# Substitutions in a nanobody designed against a bacterial cupin

A loop glutamine, contacted by framework residues of the starting nanobody, marked the site on the target, an (S)-ureidoglycine aminohydrolase cupin domain-containing protein from Oceanospirillales. All structures and binding effects, however plausible, were computed rather than measured.

Target sequence: MSSTKIIDFKKSTVSPAVSVVDAERRISGAPEQSLQNIYAAESQKLLSGTWSSEIGKWSVDYSHRHEFCYLVHGHIVLTDEDGEESTFKAGDAFVIPVGFKGSWEVIEPVTKYYVIYNTP

Starting binder: QVQLVETGGGLVQAGGSLRLSCVASGGTFSKLSMGWFRQAPGKERDFVAGINRSDGKPYYQDSVKGRFTISRDNAKNTVYLQMNSLKPEDTAVYYCKASRGDVPELIIGPGVWGRGTLVTVSS

Structure prediction before any mutation:
């Protein structure tokens, strides 16, 4: 039996998936985004990695996951369906719970670490 | 709902080629990002390649870049994975996945999975 090893993000060889936010979801800008999903477990239920985005705003729908976020750098605003804004900057941590709908806005280019738990 | 069926797996010698197919039914194929994941023995499923629903842009894991090509035929509701220069480390069950989001959502989000097709690469 081999032992379970620590996954060090700095040593990851996972190539980023680079995309632009879908036009259907854009509110302003056309931000390029980069996703590096470094760890997956439990048949893709538990995920962790890094993500970055350029300046822009887009709609989001978290119907199928909980997501922990830690901002490495940048500045963002999340707005819920009632128009309530939550502002986060580098060094902040937060959770987007399942059921959240609203918008993500990137004020300054952002990088985050995430942990995702996908629900059925 | 969308259902996915993979075909084209089999036994091949190192250096050889295979083409995997995944036929989608029960939805609007052109609105889906499609991708391939693989699960080697004793490992979790890993992303291999994806093709974005909106612009058709392909995405590849570094270990398969230049050897594998993802493509889609919307008229046939089919996504393909052409696998060339196969290596023993490519041995895995290959799964098709569909998502209504873009390729990042395909990678991290929920979606519809096929049943898988076994690819074995012998030395």
């Amino acid at each position: 039996m081999s032992s379970t090893k620590i996954i060090d993000f700095k040593k990851s060889t996972v190539s980023p998936a680079v995309s632009v936010v879908d036009a259907e979801r854009r509110i302003s800008g056309a931000p390029e985004q980069s996703l590096q999903n470094i760890y997956a477990a439990e048949s893709q239920k538990l995920l962790s990695g890094t993500w970055s985005s350029e300046i822009g705003k887009w709609s989001v729908d978290y119907s199928h996951r909980h997501e922990f976020c830690y901002l490495v750098h940048g500045h963002i605003v999340l707005t819920d369906e009632d128009g309530e804004e939550s502002t986060f900057k580098a060094g902040d941590a937060f959770v987007i719970p399942v059921g959240f709908k609203g918008s993500w806005e990137v004020i300054e280019p952002v990088t985050k670490y995430y942990v995702i738990y996908n629900t059925p | 709902q969308v259902q996915l069926v993979e075909t084209g797996g089999g036994l091949v010698q190192a250096g050889g080629s295979l083409r995997l197919s995944c036929v989608a039914s029960g939805g609007t194929f052109s609105k889906l990002s499609m991708g391939w994941f693989r699960q080697a023995p004793g490992k979790e499923r890993d992303f291999v390649a994806g093709i974005n629903r909106s612009d058709g842009k392909p995405y590849y894991q570094d270990s398969v870049k230049g050897r594998f090509t993802i493509s889609r035929d919307n008229a046939k509701n089919t996504v393909y994975l052409q696998m060339n220069s196969l290596k023993p480390e490519d041995t895995a069950v290959y799964y098709c996945k569909a998502s209504r989001g873009d390729v990042p959502e395909l990678i991290i989000g929920p979606g519809v999975w096929g049943r898988g097709t076994l690819v074995t690469v012998s030395s």

Numbering ran sequentially along each chain, not by an antibody scheme. The glutamine, target Gln44, met binder Phe37, Arg45 and Trp113. The binder's CDR2 loop lay against target Ala17 to Ser19, Asp22 and Glu24, while CDR3 reached target Arg25, Arg65 and a hydrophobic patch around Leu35.

Trial 1. Binder tyrosine 59 in CDR2, which packed against target Ala17 and Ser19 and hydrogen-bonded to the Val18 backbone, was changed to aspartate. Bearing this substitution, the binder was predicted to bind about as strongly as the starting design, which remained the running best. Aspartate kept only the Ala17 contact, and binder Asp102 lost its salt bridge to target Arg25. The contacts did not explain this tolerance.

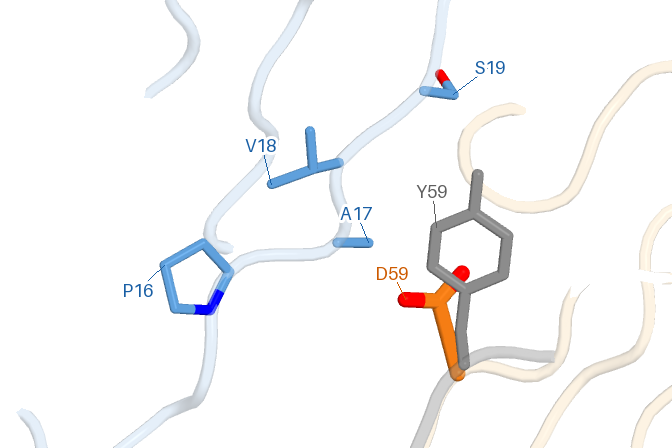
Tyrosine 59 (gray) to aspartate (orange), with target Ala17, Val18 and Ser19 (blue). The close-ups each come from a single predicted structure, whose polar contacts are dashed; the description keeps to bonds found in a majority of the models.

Trial 2. Serine 54 to histidine was paired with isoleucine 108 to phenylalanine. The CDR2 serine grazed target Asp22, while the CDR3 isoleucine lay against target Leu35, Asn37, Leu47 and Ile116, with a backbone hydrogen bond to Asn118. There was reason to expect much weaker binding. No reliable pose emerged. The ring may have been too bulky for the patch, but neither substitution was tested alone.

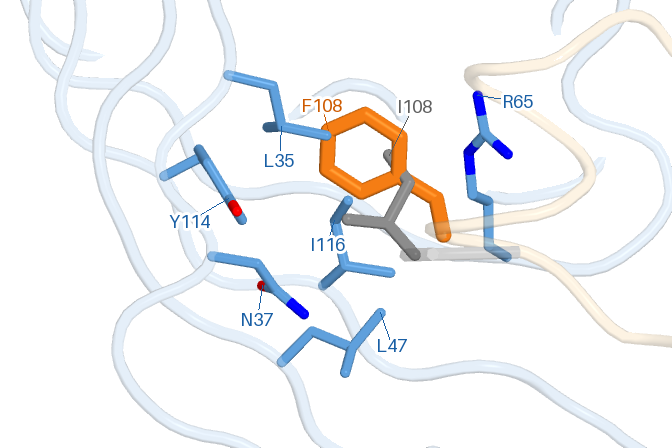
Isoleucine 108 to phenylalanine, with target Leu35, Asn37, Leu47 and Ile116.

Trial 3. Asparagine 52 to serine accompanied isoleucine 107 to valine. The CDR2 asparagine brushed target Asp22, and the CDR3 isoleucine rested on target Leu35 and Asn37. Carrying both, the binder was predicted to bind worse than the running best. Valine kept the same partners, serine had no stable contact, and binder Asp102 lost its bridge to target Arg25. Either smaller side chain could have loosened the fit.

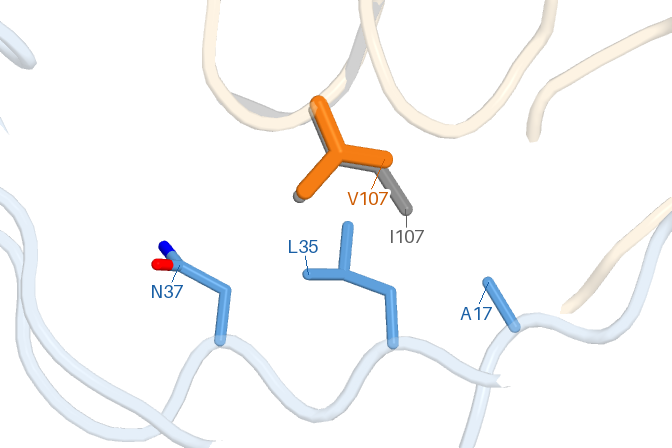
Isoleucine 107 to valine, with target Ala17, Leu35 and Asn37.

Trial 4. Valine 103 to isoleucine and isoleucine 107 to asparagine were made in CDR3. The valine had no lasting contact, whereas the isoleucine touched target Leu35 and Asn37. The variant's modelled engagement with the target intensified, and it became the running best. Binder Ile103 reached target Ser19, and Asn107 retained target Leu35 while adding a backbone hydrogen bond to Asn37. Binder Asp102 and Pro104 also gained contacts, suggesting a better-seated loop, although the credit could not be divided.

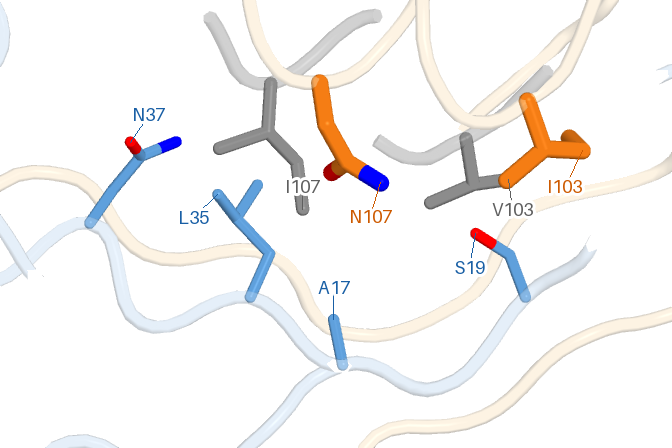
Valine 103 to isoleucine and isoleucine 107 to asparagine, with target Ser19, Leu35 and Asn37.

Trial 5. Proline 104 to phenylalanine replaced a CDR3 residue lying along target Ser19, Val20 and Val21. Computed affinity was higher than that of the running best, and the substitution was carried forward. The ring spread across target Ala17, Ser19, Gln33, Ser34 and Leu35. Its broad face probably covered these strands better than proline could, while CDR2 and framework contacts showed both gains and losses.

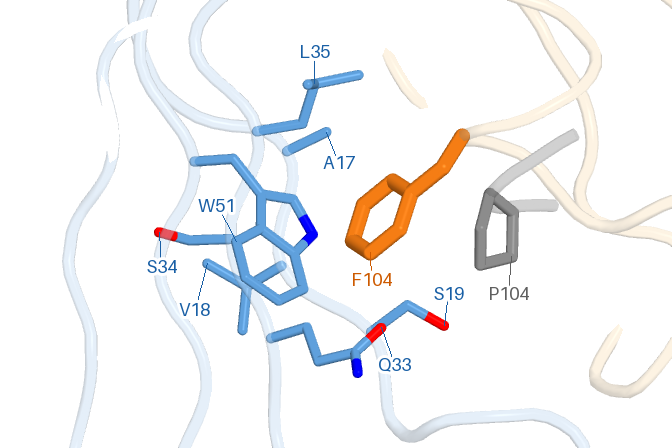
Proline 104 to phenylalanine, with target Ala17, Ser19, Gln33, Leu35 and Trp51.

Trial 6. Lysine 57 to tryptophan altered a CDR2 residue in marginal contact with target Val18. Following this substitution, the target was expected to be bound worse than by the running best. Tryptophan found no stable partner, and binder Arg45 left target Ser43. A large hydrophobic ring apparently had little to offer at this edge of the interface.

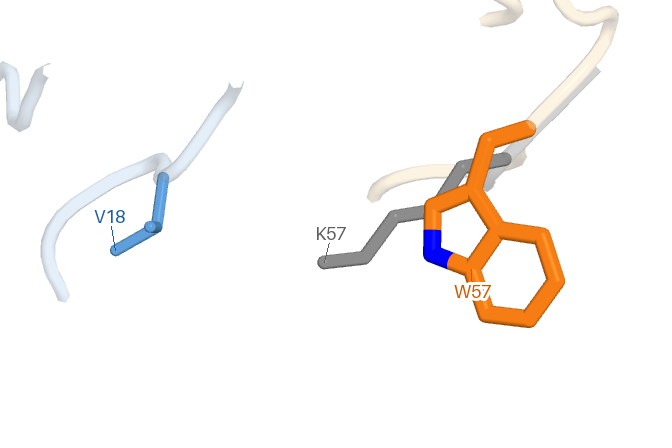
Lysine 57 to tryptophan, with target Val18.

Trial 7. Tyrosine 59 to leucine was combined with aspartate 102 to leucine. The tyrosine contacted target Ala17 and the Val18 backbone; the CDR3 aspartate paired with target Arg25 but sat near the like-charged Asp22. Bearing these substitutions, the binder was predicted to bind far less strongly. Binder Leu102 packed against target Asp22, Glu24 and Arg25, Leu59 lacked the hydrogen bond, and Arg53 lost its bridge to target Asp22. Placing hydrocarbon against a charged surface plausibly contributed.

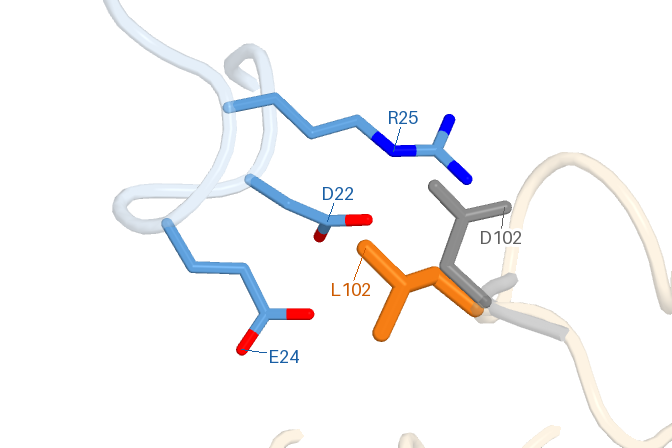
Aspartate 102 to leucine, with the old binder overlaid on the new pose beside target Asp22, Glu24 and Arg25.

Trial 8. Aspartate 102 to asparagine was paired with isoleucine 108 to lysine. The aspartate bridged to target Arg25, and the isoleucine covered target Leu35 and Ile116. There was reason to expect that the pair made binding much weaker. Asparagine rested on target Asp22, while lysine stayed on the patch and approached target Arg65. Burying a positive charge near another was a likely cause, though not an isolated one.

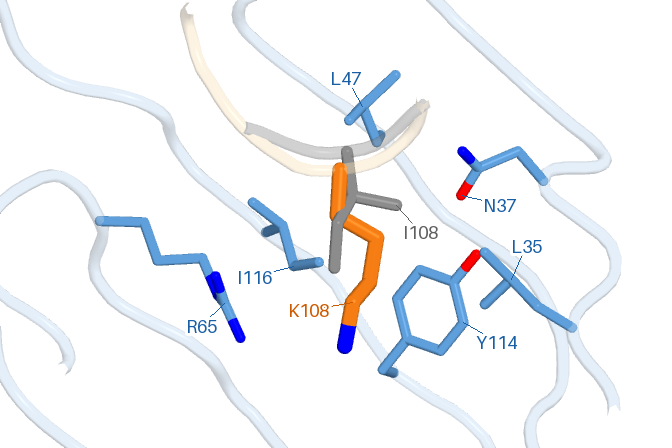
Isoleucine 108 to lysine, with target Leu35, Arg65 and Ile116.

Trial 9. Aspartate 102 to tyrosine, made alone, replaced the partner of target Arg25. Carrying it, the binder was predicted to bind far worse than the running best. The ring lay on target Asp22. The Arg25 salt bridge disappeared, as did those from binder Arg53 to target Asp22 and binder Glu105 to target Arg65, suggesting that bulk here disturbed the surrounding charge pairs.

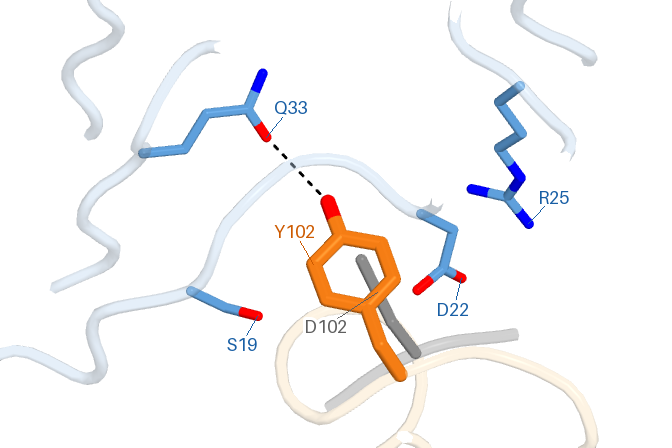
Aspartate 102 to tyrosine, with target Asp22 and Arg25.

Trial 10. Serine 54 to glycine accompanied phenylalanine 104 to glutamate. The serine skimmed target Asp22, and the phenylalanine covered target Ala17, Ser19 and Gln33 to Leu35. The variant's modelled engagement faded sharply. Glycine made no stable contact, and glutamate exchanged the ring's packing for a salt bridge to target Arg25. That was probably a poor trade, although added flexibility from glycine could have contributed.

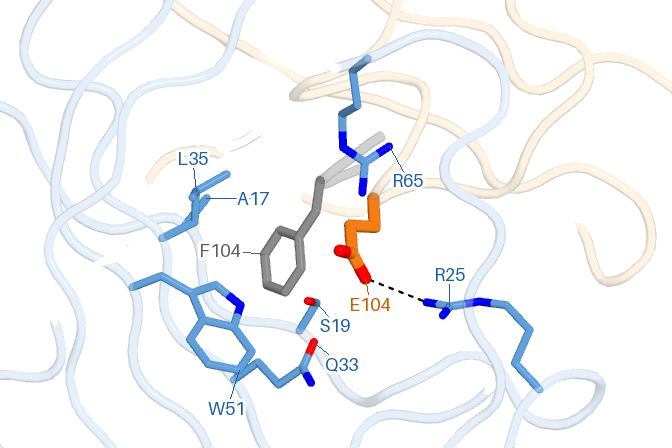
Phenylalanine 104 to glutamate, with target Ala17, Arg25, Gln33 and Leu35.

Trial 11. Tyrosine 59 to valine was combined with glycine 109 to serine. The tyrosine engaged target Ala17 and Val18, while the CDR3 glycine just reached target Asn118. Computed affinity was lower than that of the running best. Both new residues made only glancing contacts, and the pose shifted, costing framework contacts with target Glu42, Ser43 and Gln44. That displacement, from either substitution, may have explained the decline.

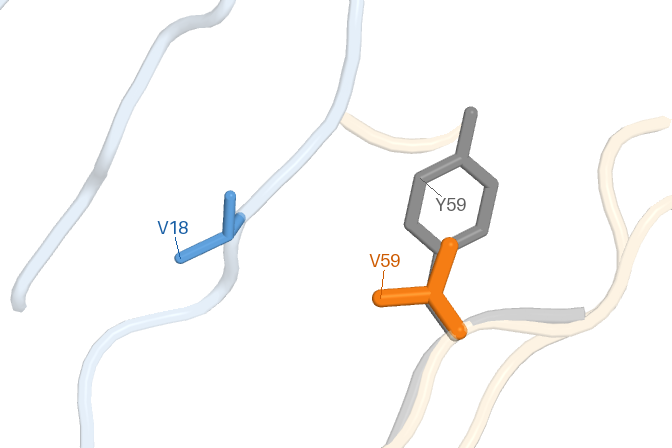
Tyrosine 59 to valine, with the old binder overlaid on the new pose beside target Val18.

Trial 12. Tyrosine 59 to serine was paired with glutamate 105 to tyrosine. The original tyrosine hydrogen-bonded to target Val18, and the CDR3 glutamate bridged to target Arg65. Following these substitutions, the target was expected to be bound far worse. Serine touched only target Ala17, and the new tyrosine grazed target Asp61 and Arg65. Because position 59 had tolerated aspartate in the starting design, the lost salt bridge seemed the likelier cause.

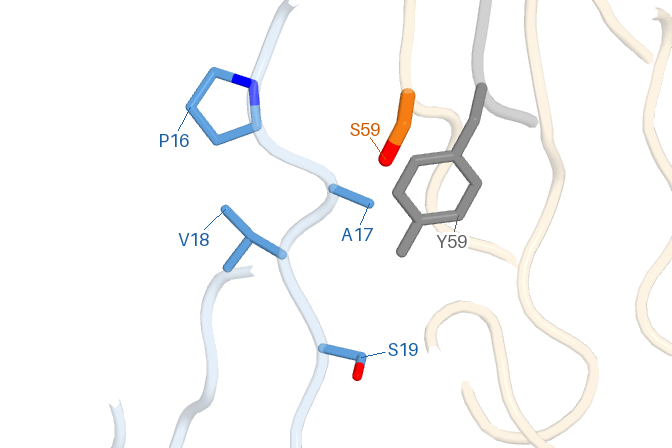
Tyrosine 59 to serine, with target Ala17, Val18 and Ser19.

Trial 13. Aspartate 102 to valine replaced the carboxylate lying by target Asp22 and Arg25. Bearing this substitution, the binder was predicted to bind less strongly. Valine only brushed target Ser19, Val20 and Asp22, so it presumably gave up the salt bridge without offering anything suited to these largely polar surroundings.

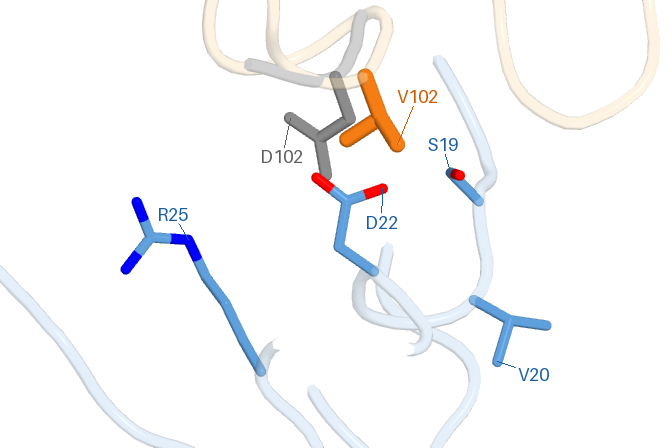
Aspartate 102 to valine, with target Ser19, Val20, Asp22 and Arg25.

Trial 14. Aspartate 102 to asparagine accompanied asparagine 107 to isoleucine. The aspartate paired with target Arg25 near Asp22, while binder Asn107 by now only skimmed target Leu35, Asn37, Gln44 and Leu47. Carrying both, the binder was predicted to bind far better and became the running best. The restored Ile107 packed against target Leu35, and Asn102 lightly touched target Ser19, Val20 and Asp22. Binder Phe104 gained target Trp51, and binder Ile108 gained target Asn37. Removing repulsion while staying polar, together with firmer packing, probably outweighed the lost salt bridge, but neither substitution was isolated.

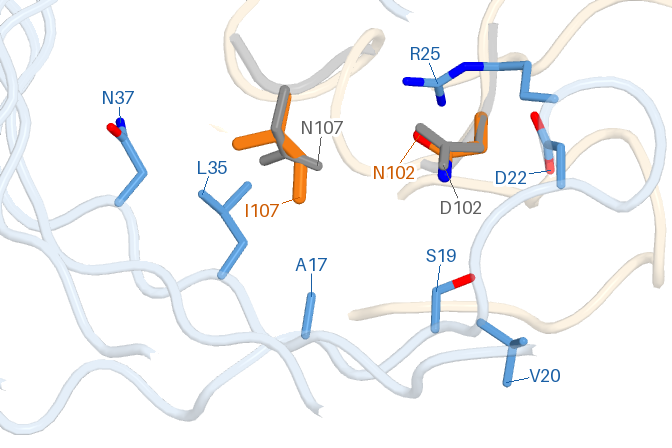
Aspartate 102 to asparagine and asparagine 107 to isoleucine, with target Asp22, Arg25, Leu35 and Asn37.

Trial 15. Arginine 100 to lysine changed a CDR3 residue with no persistent target contact. The variant's modelled engagement remained about steady, and the running best was kept. Lysine likewise found no partner, consistent with a conservative exchange away from the interface.

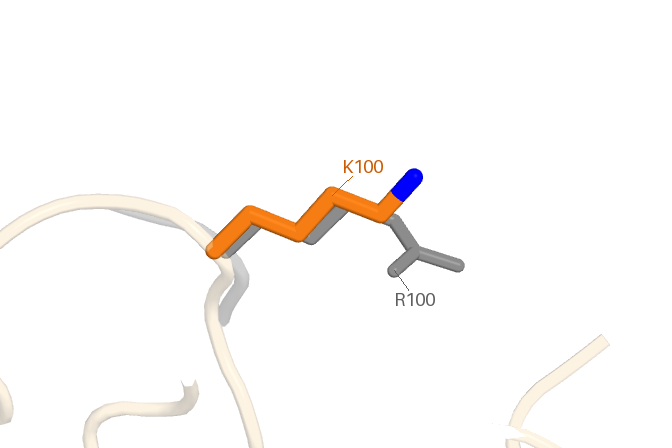
Arginine 100 to lysine, with no target residue close enough to be drawn.

The best design overall came from trial 14 and was predicted to bind far better than the start, with a confidently modelled interface. It carried aspartate 102 to asparagine, valine 103 to isoleucine and proline 104 to phenylalanine, with position 107 back at isoleucine.

Final binder: QVQLVETGGGLVQAGGSLRLSCVASGGTFSKLSMGWFRQAPGKERDFVAGINRSDGKPYYQDSVKGRFTISRDNAKNTVYLQMNSLKPEDTAVYYCKASRGNIFELIIGPGVWGRGTLVTVSS

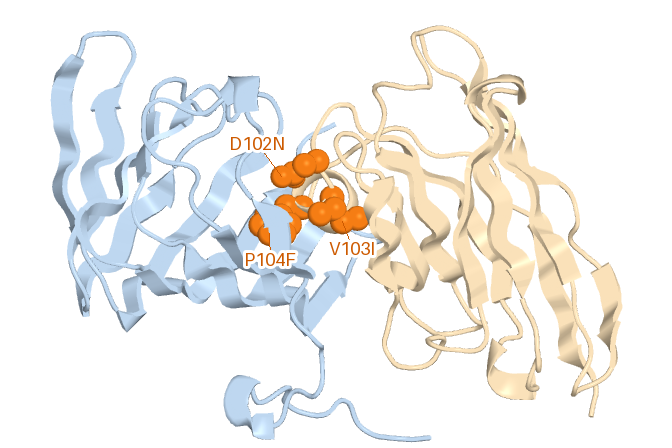
The final complex, with the target pale blue, the binder pale orange and the side chains that differ from the start as orange spheres.

The predictions favored a hydrophobic CDR3 surface on the target's strands: an aromatic ring at binder position 104 against target Ala17, Leu35 and Trp51, and isoleucines at 107 and 108 over the patch formed by target Leu35 and Ile116. At binder position 102, the best design held a small, neutral polar residue, although asparagine improved the prediction only alongside Ile107, and Ile103 was likewise never tested alone. Around this core, it retained salt bridges from binder Glu105 to target Arg65 and from binder Arg53 to target Asp22 and Glu24, the hydrogen bond from binder Tyr59 to target Val18, and the framework contacts at target Gln44. The predictions disfavored tyrosine or valine at binder position 102 and tryptophan at 57. Less certainly, since they came from paired substitutions, they also disfavored leucine at 102, glutamate at 104, loss of the acid at 105, and phenylalanine or lysine at 108.